A minibinder for the co-chaperonin GroES

Target, bacterial GroES: MKLVPLSDRVVLKQCEAEETTKSGIILTSSAQEKPQEAEVIAVGPGGMVDGKEVTMQVKTGQKVIYSKYAGTEVKLDGEEYIIVRQSDILAVVE

Starting binder, 71 residues: SPPYFPVSPAITRLFERLLRRRFPEVRRAEIIAYMEEGYRFLVEAELDDGRTVAARGDLRRRSVEVLAVRN

This is the structural model for those sequences.
Amino acid sequence: MKLVPLSDRVVLKQCEAEETTKSGIILTSSAQEKPQEAEVIAVGPGGMVDGKEVTMQVKTGQKVIYSKYAGTEVKLDGEEYIIVRQSDILAVVE
Amino acid sequence: SPPYFPVSPAITRLFERLLRRRFPEVRRAEIIAYMEEGYRFLVEAELDDGRTVAARGDLRRRSVEVLAVRN
């Protein structure tokens, strides 16, 4: 299944870590969360958004850090995606 | 690959209307993505209280499926 974002929207997918083993390890609280890092799966065409011309800067395949709690998280056919506006992307990691 | 198509306002109005049946407080809806098969859409709707609803719209079935509600 392929999602095609519109306007200044970008489809992201979090990189899955391998399974973790917790035997013998005490889990502390998760108050210290890592930055939200994801892979760009698809990029919208840009264009006029709220009266301003938006040029898309990100590209499919890049890894990015995006604004915490930004975007719309959805699960489609067993796969989780995050759809953000480009302005919610804070950095390209590569 | 084919160029992007502008989404018809009629499609947006359909999904907005369908979402209002479940969430009367929907202020506006926006189609934020579509699936390449051409008849299913991701819809984001804003509620009066600032919450958002994410839904999958199906143009062939003229239906919406709520995927998430967030603050």
């Amino acid at each position: 299944m392929k999602l095609v974002p519109l306007s200044d929207r970008v489809v992201l997918k979090q990189c899955e870590a391998e399974e973790t083993t917790k035997s013998g390890i005490i889990l502390t609280s998760s108050a210290q969360e890592k930055p939200q890092e994801a892979e760009v799966i698809a990029v919208g065409p840009g264009g006029m958004v709220d009266g301003k011309e938006v040029t898309m800067q990100v590209k499919t395949g890049q890894k990015v850090i995006y604004s915490k709690y930004a975007g719309t998280e959805v699960k489609l056919d067993g796969e989780e995606y995050i759809i953000v506006r480009q302005s919610d992307i804070l950095a390209v990691v590569e | 690959s084919p160029p992007y198509f502008p989404v018809s306002p009629a499609i947006t109005r359909l999904f907005e209307r369908l979402l209002r049946r479940r969430f009367p407080e929907v202020r506006r809806a926006e189609i934020i993505a579509y699936m390449e098969e051409g008849y299913r859409f991701l819809v984001e709707a804003e509620l009066d209280d600032g919450r958002t609803v994410a839904a999958r719209g199906d143009l062939r079935r003229r239906s919406v499926e709520v995927l998430a509600v967030r603050n």

The site comprises the target's N-terminal stretch, Met1 to Leu6, and nearby strands bearing Arg9, Thr72 to Leu76, Ile83 and Arg85. The binder's first strand pairs with that stretch through backbone hydrogen bonds. All structures and outcomes here are computed, and none has been checked by experiment. Each round mutates the binder and is compared with the baseline, the best design so far.

1. Is Tyr34Phe likely to harm binding? No, it is likely neutral. Like tyrosine, phenylalanine on the first strand packs against target Val4 and Leu6 and keeps the backbone hydrogen bond to Val4. The hydroxyl appears dispensable, and the baseline stays.

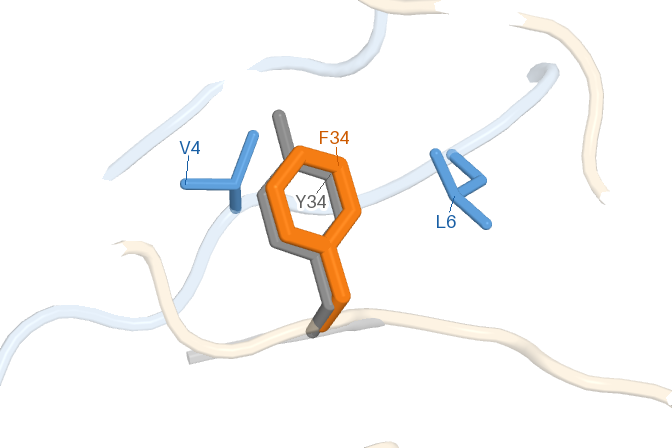
Tyr34Phe beside target Val4 and Leu6, with the old side chain gray, the new one orange and target residues blue. Dashes in these pictures mark polar contacts in a single prediction; only those that persist from model to model count as bonds in the text.

2. Does Ile31Met strengthen or weaken the predicted complex? It does neither. Isoleucine on the first strand rests against target Leu6, whereas methionine only grazes it, suggesting that this contact contributes little. The baseline keeps Ile31.

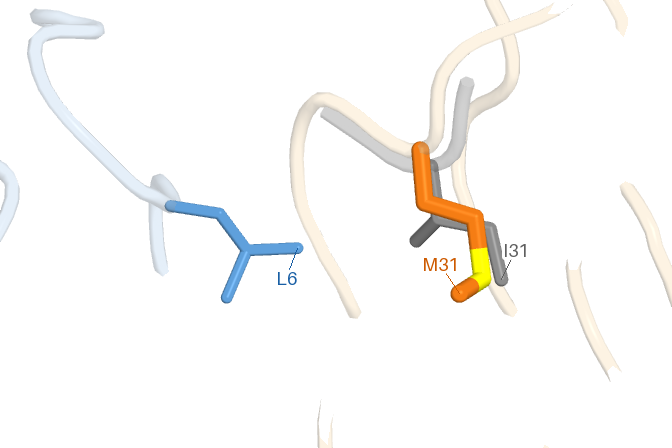
Ile31Met beside target Leu6.

3. Does Ile32Val + Glu44Asn + Leu67Ala + Arg70Tyr enhance predicted binding? No, it reduces it. Val32 retains isoleucine's contacts, but Asn44 gives up glutamate's salt bridge to target Arg9 and hydrogen bond to Thr72, and Ala67 loses target Val74. Tyr70 trades backbone hydrogen bonds to target Tyr69 and Gly71 for one to Glu73 and packing on Thr72. The unreplaced salt bridge may matter, though no mutation is isolated. The set is dropped.

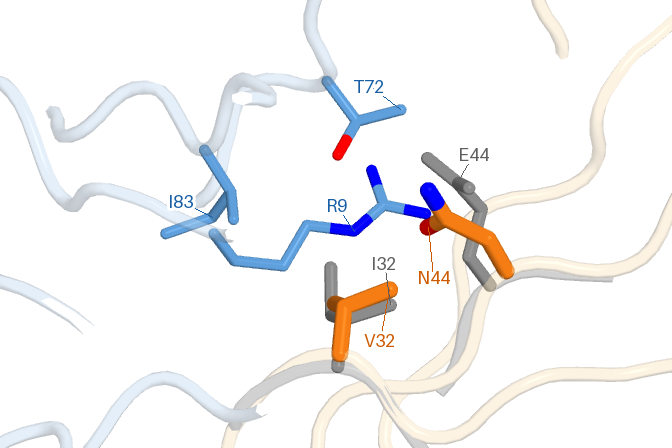
Ile32Val and Glu44Asn with target Arg9, Thr72 and Ile83.

4. Does Leu67Arg weaken binding in the model? No, binding looks unaffected. This fourth-strand position loses its packing on target Val74, which therefore seems expendable. Elsewhere, binder Arg56 gains a hydrogen bond to the target backbone at Lys75, while binder Arg70 loses one at Tyr69. The baseline is unchanged.

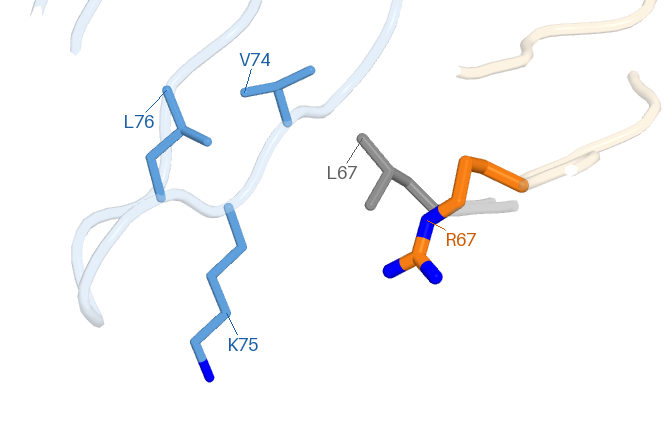
Leu67Arg near target Val74, Lys75 and Leu76.

5. What is the predicted verdict on Tyr4Arg + Phe5Ile + Ile31Gln + Arg56Lys? Neutral. In the binder's N-terminal loop, Arg4 loses tyrosine's packing on target Pro45, and Ile5 loses a faint contact with target Leu6. Gln31 and Lys56 only brush target Leu6 and Leu76, where their predecessors packed. These contacts appear peripheral, and the baseline stays.

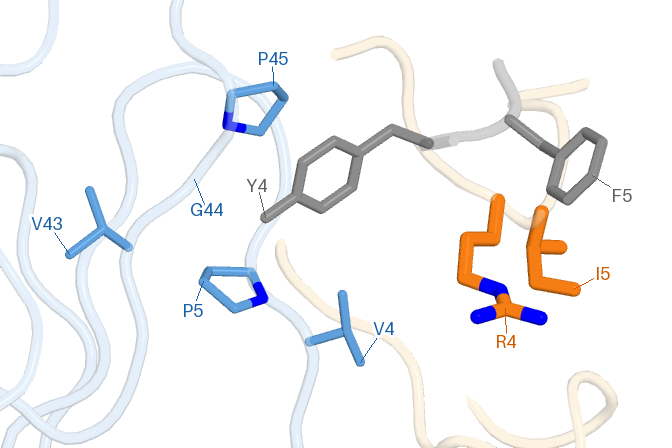
Tyr4Arg and Phe5Ile near target Val4, Pro5 and Val43 to Pro45.

6. Is Met35Arg + Ala54Phe likely to harm binding? Yes, likely by a large margin. The variant cannot be placed reliably on the target, so its contacts are unknown. First-strand Met35 normally lies against target Met1, Leu3 and Leu76, a hydrophobic patch that probably suits a charge poorly. Phe54, replacing a third-strand alanine near target Thr72 and Val74, could also contribute. Both are discarded.

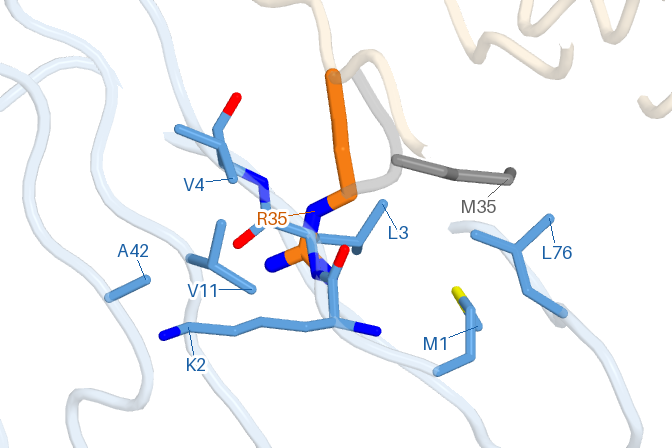
Met35Arg overlaid on the earlier pose, with target residues including Met1, Leu3 and Leu76.

7. Does Phe5Glu strengthen or weaken the predicted complex? It strengthens it. The loop phenylalanine only skims target Leu6, and glutamate has no stable partner. The other change, binder Arg28 approaching the like-charged target Arg85, would ordinarily be unfavorable, so the contacts do not explain the gain. Glu5 joins the baseline.

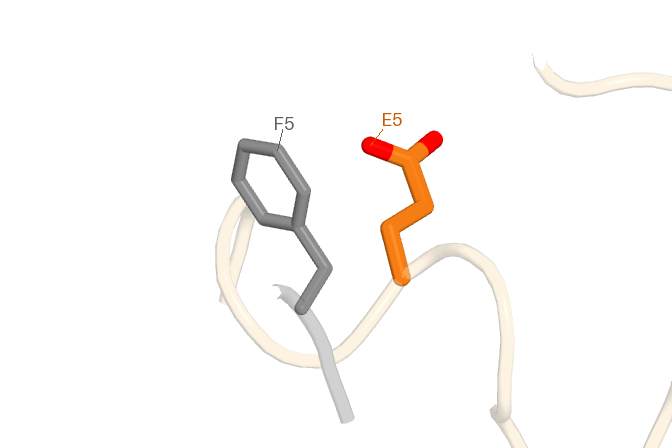
Phe5Glu, with the old binder overlaid on the new pose and no target residue near enough to draw.

8. Does Glu44Phe + Thr52Ser + Ala54Arg + Gly57Ala enhance predicted binding? Yes, greatly. The pose shifts, and second-strand Phe44 exchanges glutamate's polar contacts for packing on target Leu3, Val74 and Leu76. Binder Glu46 takes over the salt bridge to target Arg9, and Arg54 hydrogen-bonds to the target's Lys75 backbone, beyond alanine's reach. Ser52 grazes target Thr72, while Ala57 has no steady contact. Binder Ala33 and Arg28 gain target Leu3 and Asp50, respectively, as binder Val7, Glu36 and Leu67 lose contacts. Covering a hydrophobic patch while keeping Arg9 paired plausibly explains the gain, but the credit is shared. All four enter the baseline.

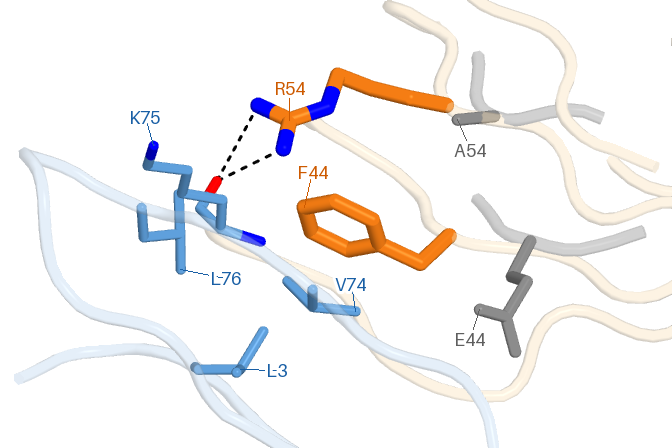
Glu44Phe and Ala54Arg with target Leu3, Val74, Lys75 and Leu76, the old binder overlaid on the new pose.

9. Does Ile32Ala + Tyr34Arg weaken binding in the model? Yes, severely. Both first-strand positions keep their backbone hydrogen bonds, but Ala32 no longer reaches target Thr72 or Ile83, and Arg34 loses target Leu6. The pose shifts, pulling binder Ala33 and Phe44 off target Leu3 despite some new contacts elsewhere. Strand pairing apparently needs support from side-chain packing. The pair is rejected.

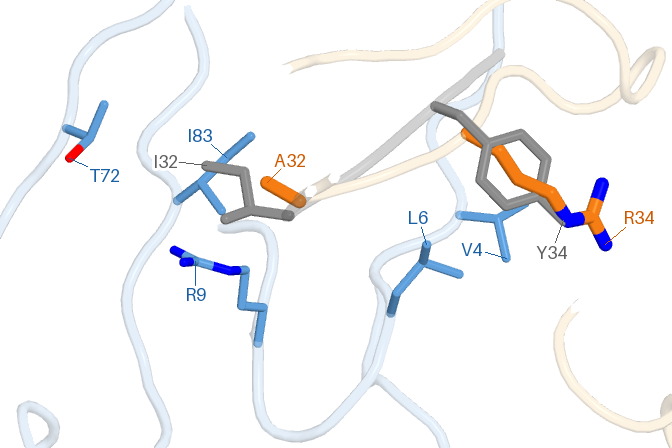
Ile32Ala and Tyr34Arg with target Val4, Leu6, Arg9, Thr72 and Ile83.

10. What is the predicted verdict on Leu42Phe + Glu46Tyr? Strongly detrimental. On the second strand, Tyr46 keeps the hydrogen bond to target Thr72 but merely packs on Arg9, where glutamate forms a salt bridge. Phe42 loses leucine's light touch on target Leu76, and binder Phe44 also leaves that residue. Losing the charge pair is a plausible cause, although Phe42 may share the blame. Neither is kept.

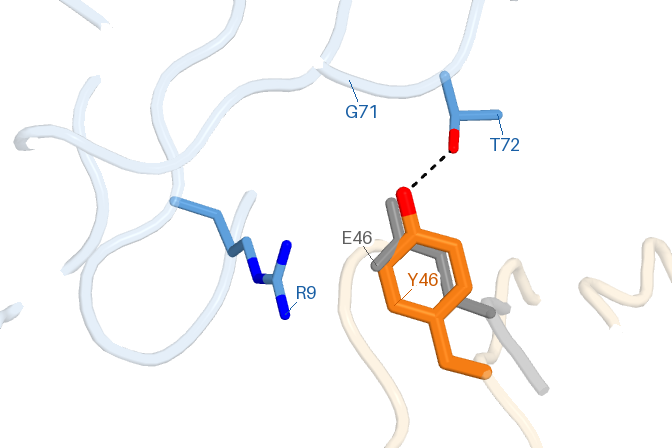
Glu46Tyr with target Arg9, Gly71 and Thr72.

11. Is Tyr34Ala + Met35Trp likely to harm binding? Yes, likely very harmful. Ala34 keeps its backbone hydrogen bond but loses the ring's packing on target Val4 and Leu6. Trp35 reaches target Met1, Lys2, Leu76 and Asp77 yet loses methionine's contact with Leu3, and binder Phe44 comes off Leu76. The added bulk does not seem to make up for the lost packing. The baseline stands.

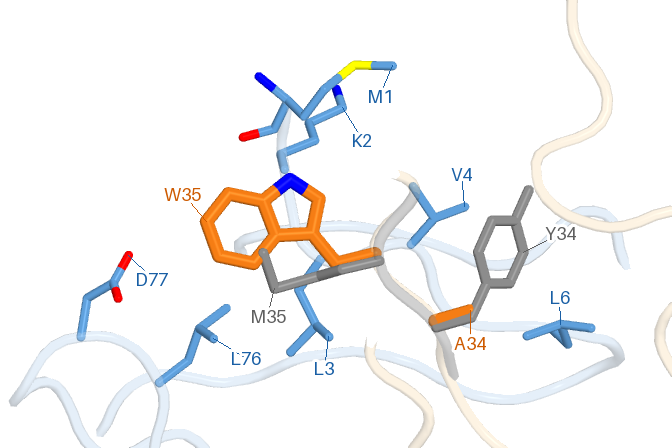
Tyr34Ala and Met35Trp with target Met1 to Val4, Leu6, Leu76 and Asp77.

12. Does Glu30Pro + Ile31Gly strengthen or weaken the predicted complex? It weakens it sharply, and no trustworthy pose emerges. In the baseline, Glu30 forms salt bridges with target Arg9 and Arg85, and Ile31 rests on target Leu6. Proline removes the charge, and both proline and glycine tend to destabilize strands, so the binder's pairing edge may suffer too. Both are dropped.

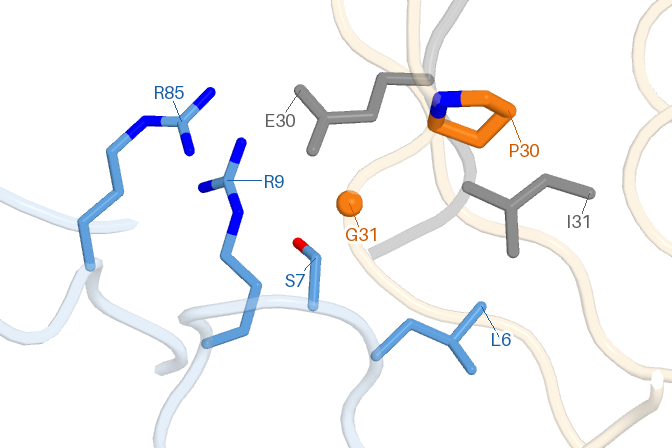
Glu30Pro and Ile31Gly overlaid on the earlier pose, with target Leu6, Ser7, Arg9 and Arg85.

13. Does Ile11Ala + Arg54Ala enhance predicted binding? No, it reduces it greatly. Ala54 loses the hydrogen bond to the target's Lys75 backbone and only brushes Thr72 and Val74. The pose shifts, and binder Ala33 and Phe44 leave target Leu3. Arg54 may anchor the pose, but shortening Ile11, a helix residue with no steady target contact, could instead disturb the binder's fold. The baseline keeps both original residues.

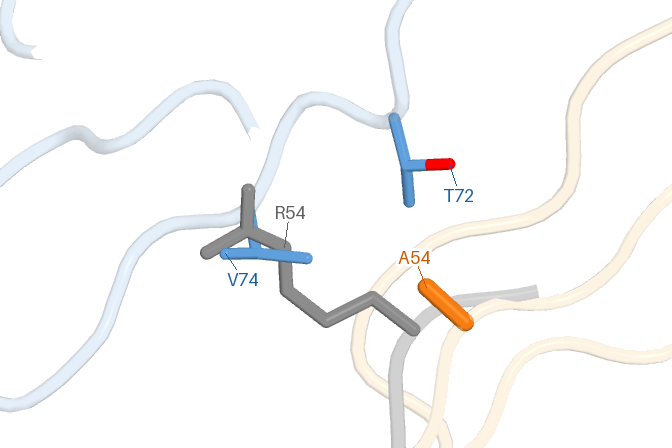
Arg54Ala with target Thr72 and Val74, the old binder overlaid on the new pose.

14. Does Ile32Leu + Ala33Gln weaken binding in the model? Yes, drastically, leaving no reliable placement. In the baseline's paired strand, Ile32 fits against target Arg9, Thr72 and Ile83, and Ala33 against target Leu3. Leucine's different branching or glutamine's longer, polar side chain may not fit this close-packed stretch. The pair is discarded.

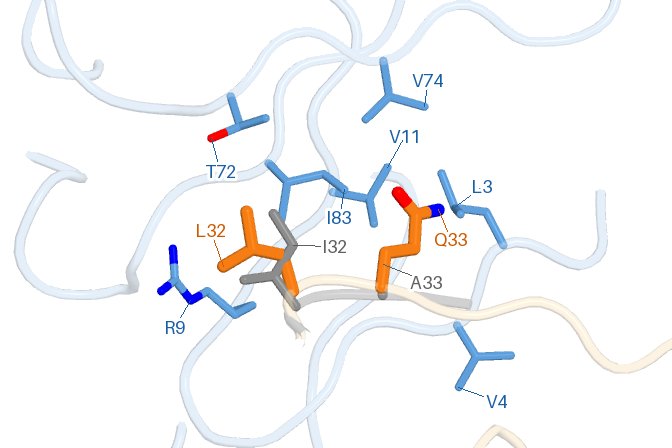
Ile32Leu and Ala33Gln overlaid on the earlier pose, with target residues including Leu3, Arg9, Thr72 and Ile83.

15. What is the predicted verdict on Pro6Ser + Arg28Lys + Leu42Glu + Phe44Tyr? Highly detrimental. In the loops, Ser6 loses proline's packing on target Pro45, and Lys28 loses the salt bridge to target Asp50. Glu42 sets a charge against target Val74, while Tyr44 leaves the target's Leu3, Val74 and Leu76 patch. As the pose shifts, binder Glu46 and Arg54 lose their polar bonds. Added polarity at a hydrophobic surface may be responsible, though the four effects cannot be separated. None is retained.

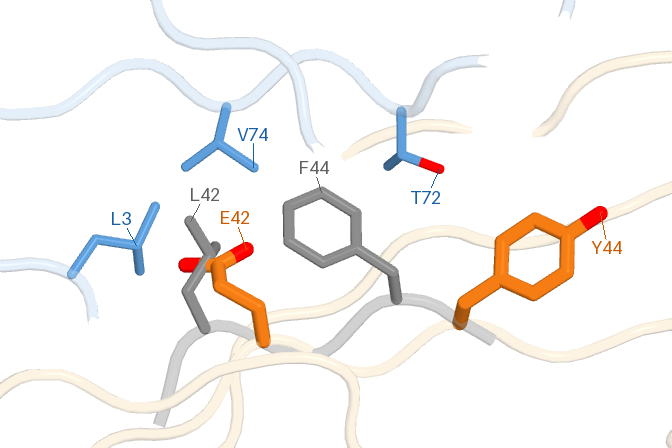
Leu42Glu and Phe44Tyr with target Leu3, Thr72 and Val74, the old binder overlaid on the new pose.

16. Is Tyr4Asp + Glu36Arg likely to harm binding? No, it is likely beneficial. Loop residue Asp4 replaces tyrosine's packing on target Val4 with a salt bridge to target Lys2. Arg36 just touches target Met1, where glutamate has no steady contact. The new charge pair is a plausible explanation, though it is not tested alone. Both join the baseline.

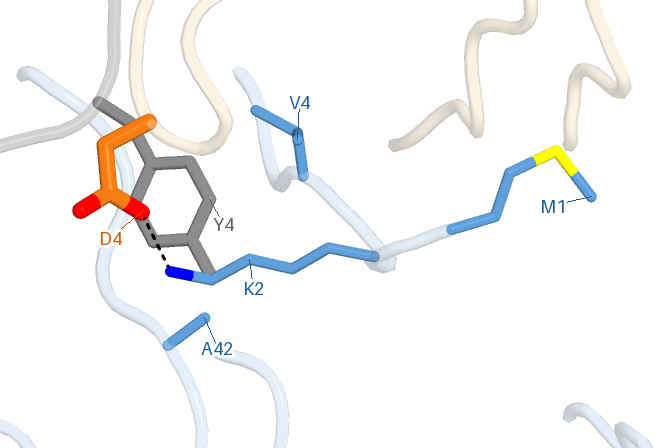
Tyr4Asp with target Met1, Lys2, Val4 and Ala42.

The best design combines the mutations of rounds 7, 8 and 16, and its confidently modelled interface is predicted to be far better than the starting one.

Final binder: SPPDEPVSPAITRLFERLLRRRFPEVRRAEIIAYMREGYRFLVFAELDDGRSVRARADLRRRSVEVLAVRN

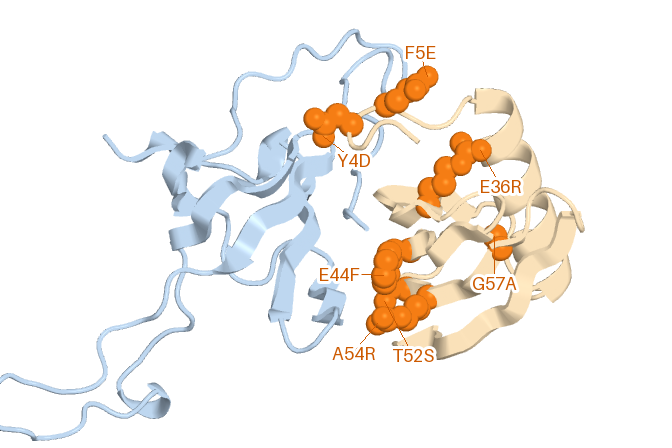
The final complex, with the target pale blue, the binder pale orange and side chains that differ from the start as orange spheres.

The predictions favor a binder strand paired with the backbone of target Val4 and Leu6 and supported by well-fitted hydrophobic side chains. These are isoleucine at binder position 32, a small alanine at 33, tyrosine or phenylalanine at 34 and methionine at 35, with Phe44 alongside covering target Leu3 and Val74. Around this core they favor complementary polar groups: binder Glu30 for target Arg9 and Arg85, Glu46 for target Arg9, Asp4 for target Lys2, and Arg54 for the target's Lys75 backbone. Glu5 is favored for unclear reasons, while binder positions 31 and 67 tolerate some variation.

Most of this evidence comes from combined mutations. With that caution, the predictions argue against truncating binder positions 32 or 34 to alanine, crowding 33 or 35, putting proline and glycine in the pairing strand, placing charges against the hydrophobic patch, and removing the acidic partners of target Arg9.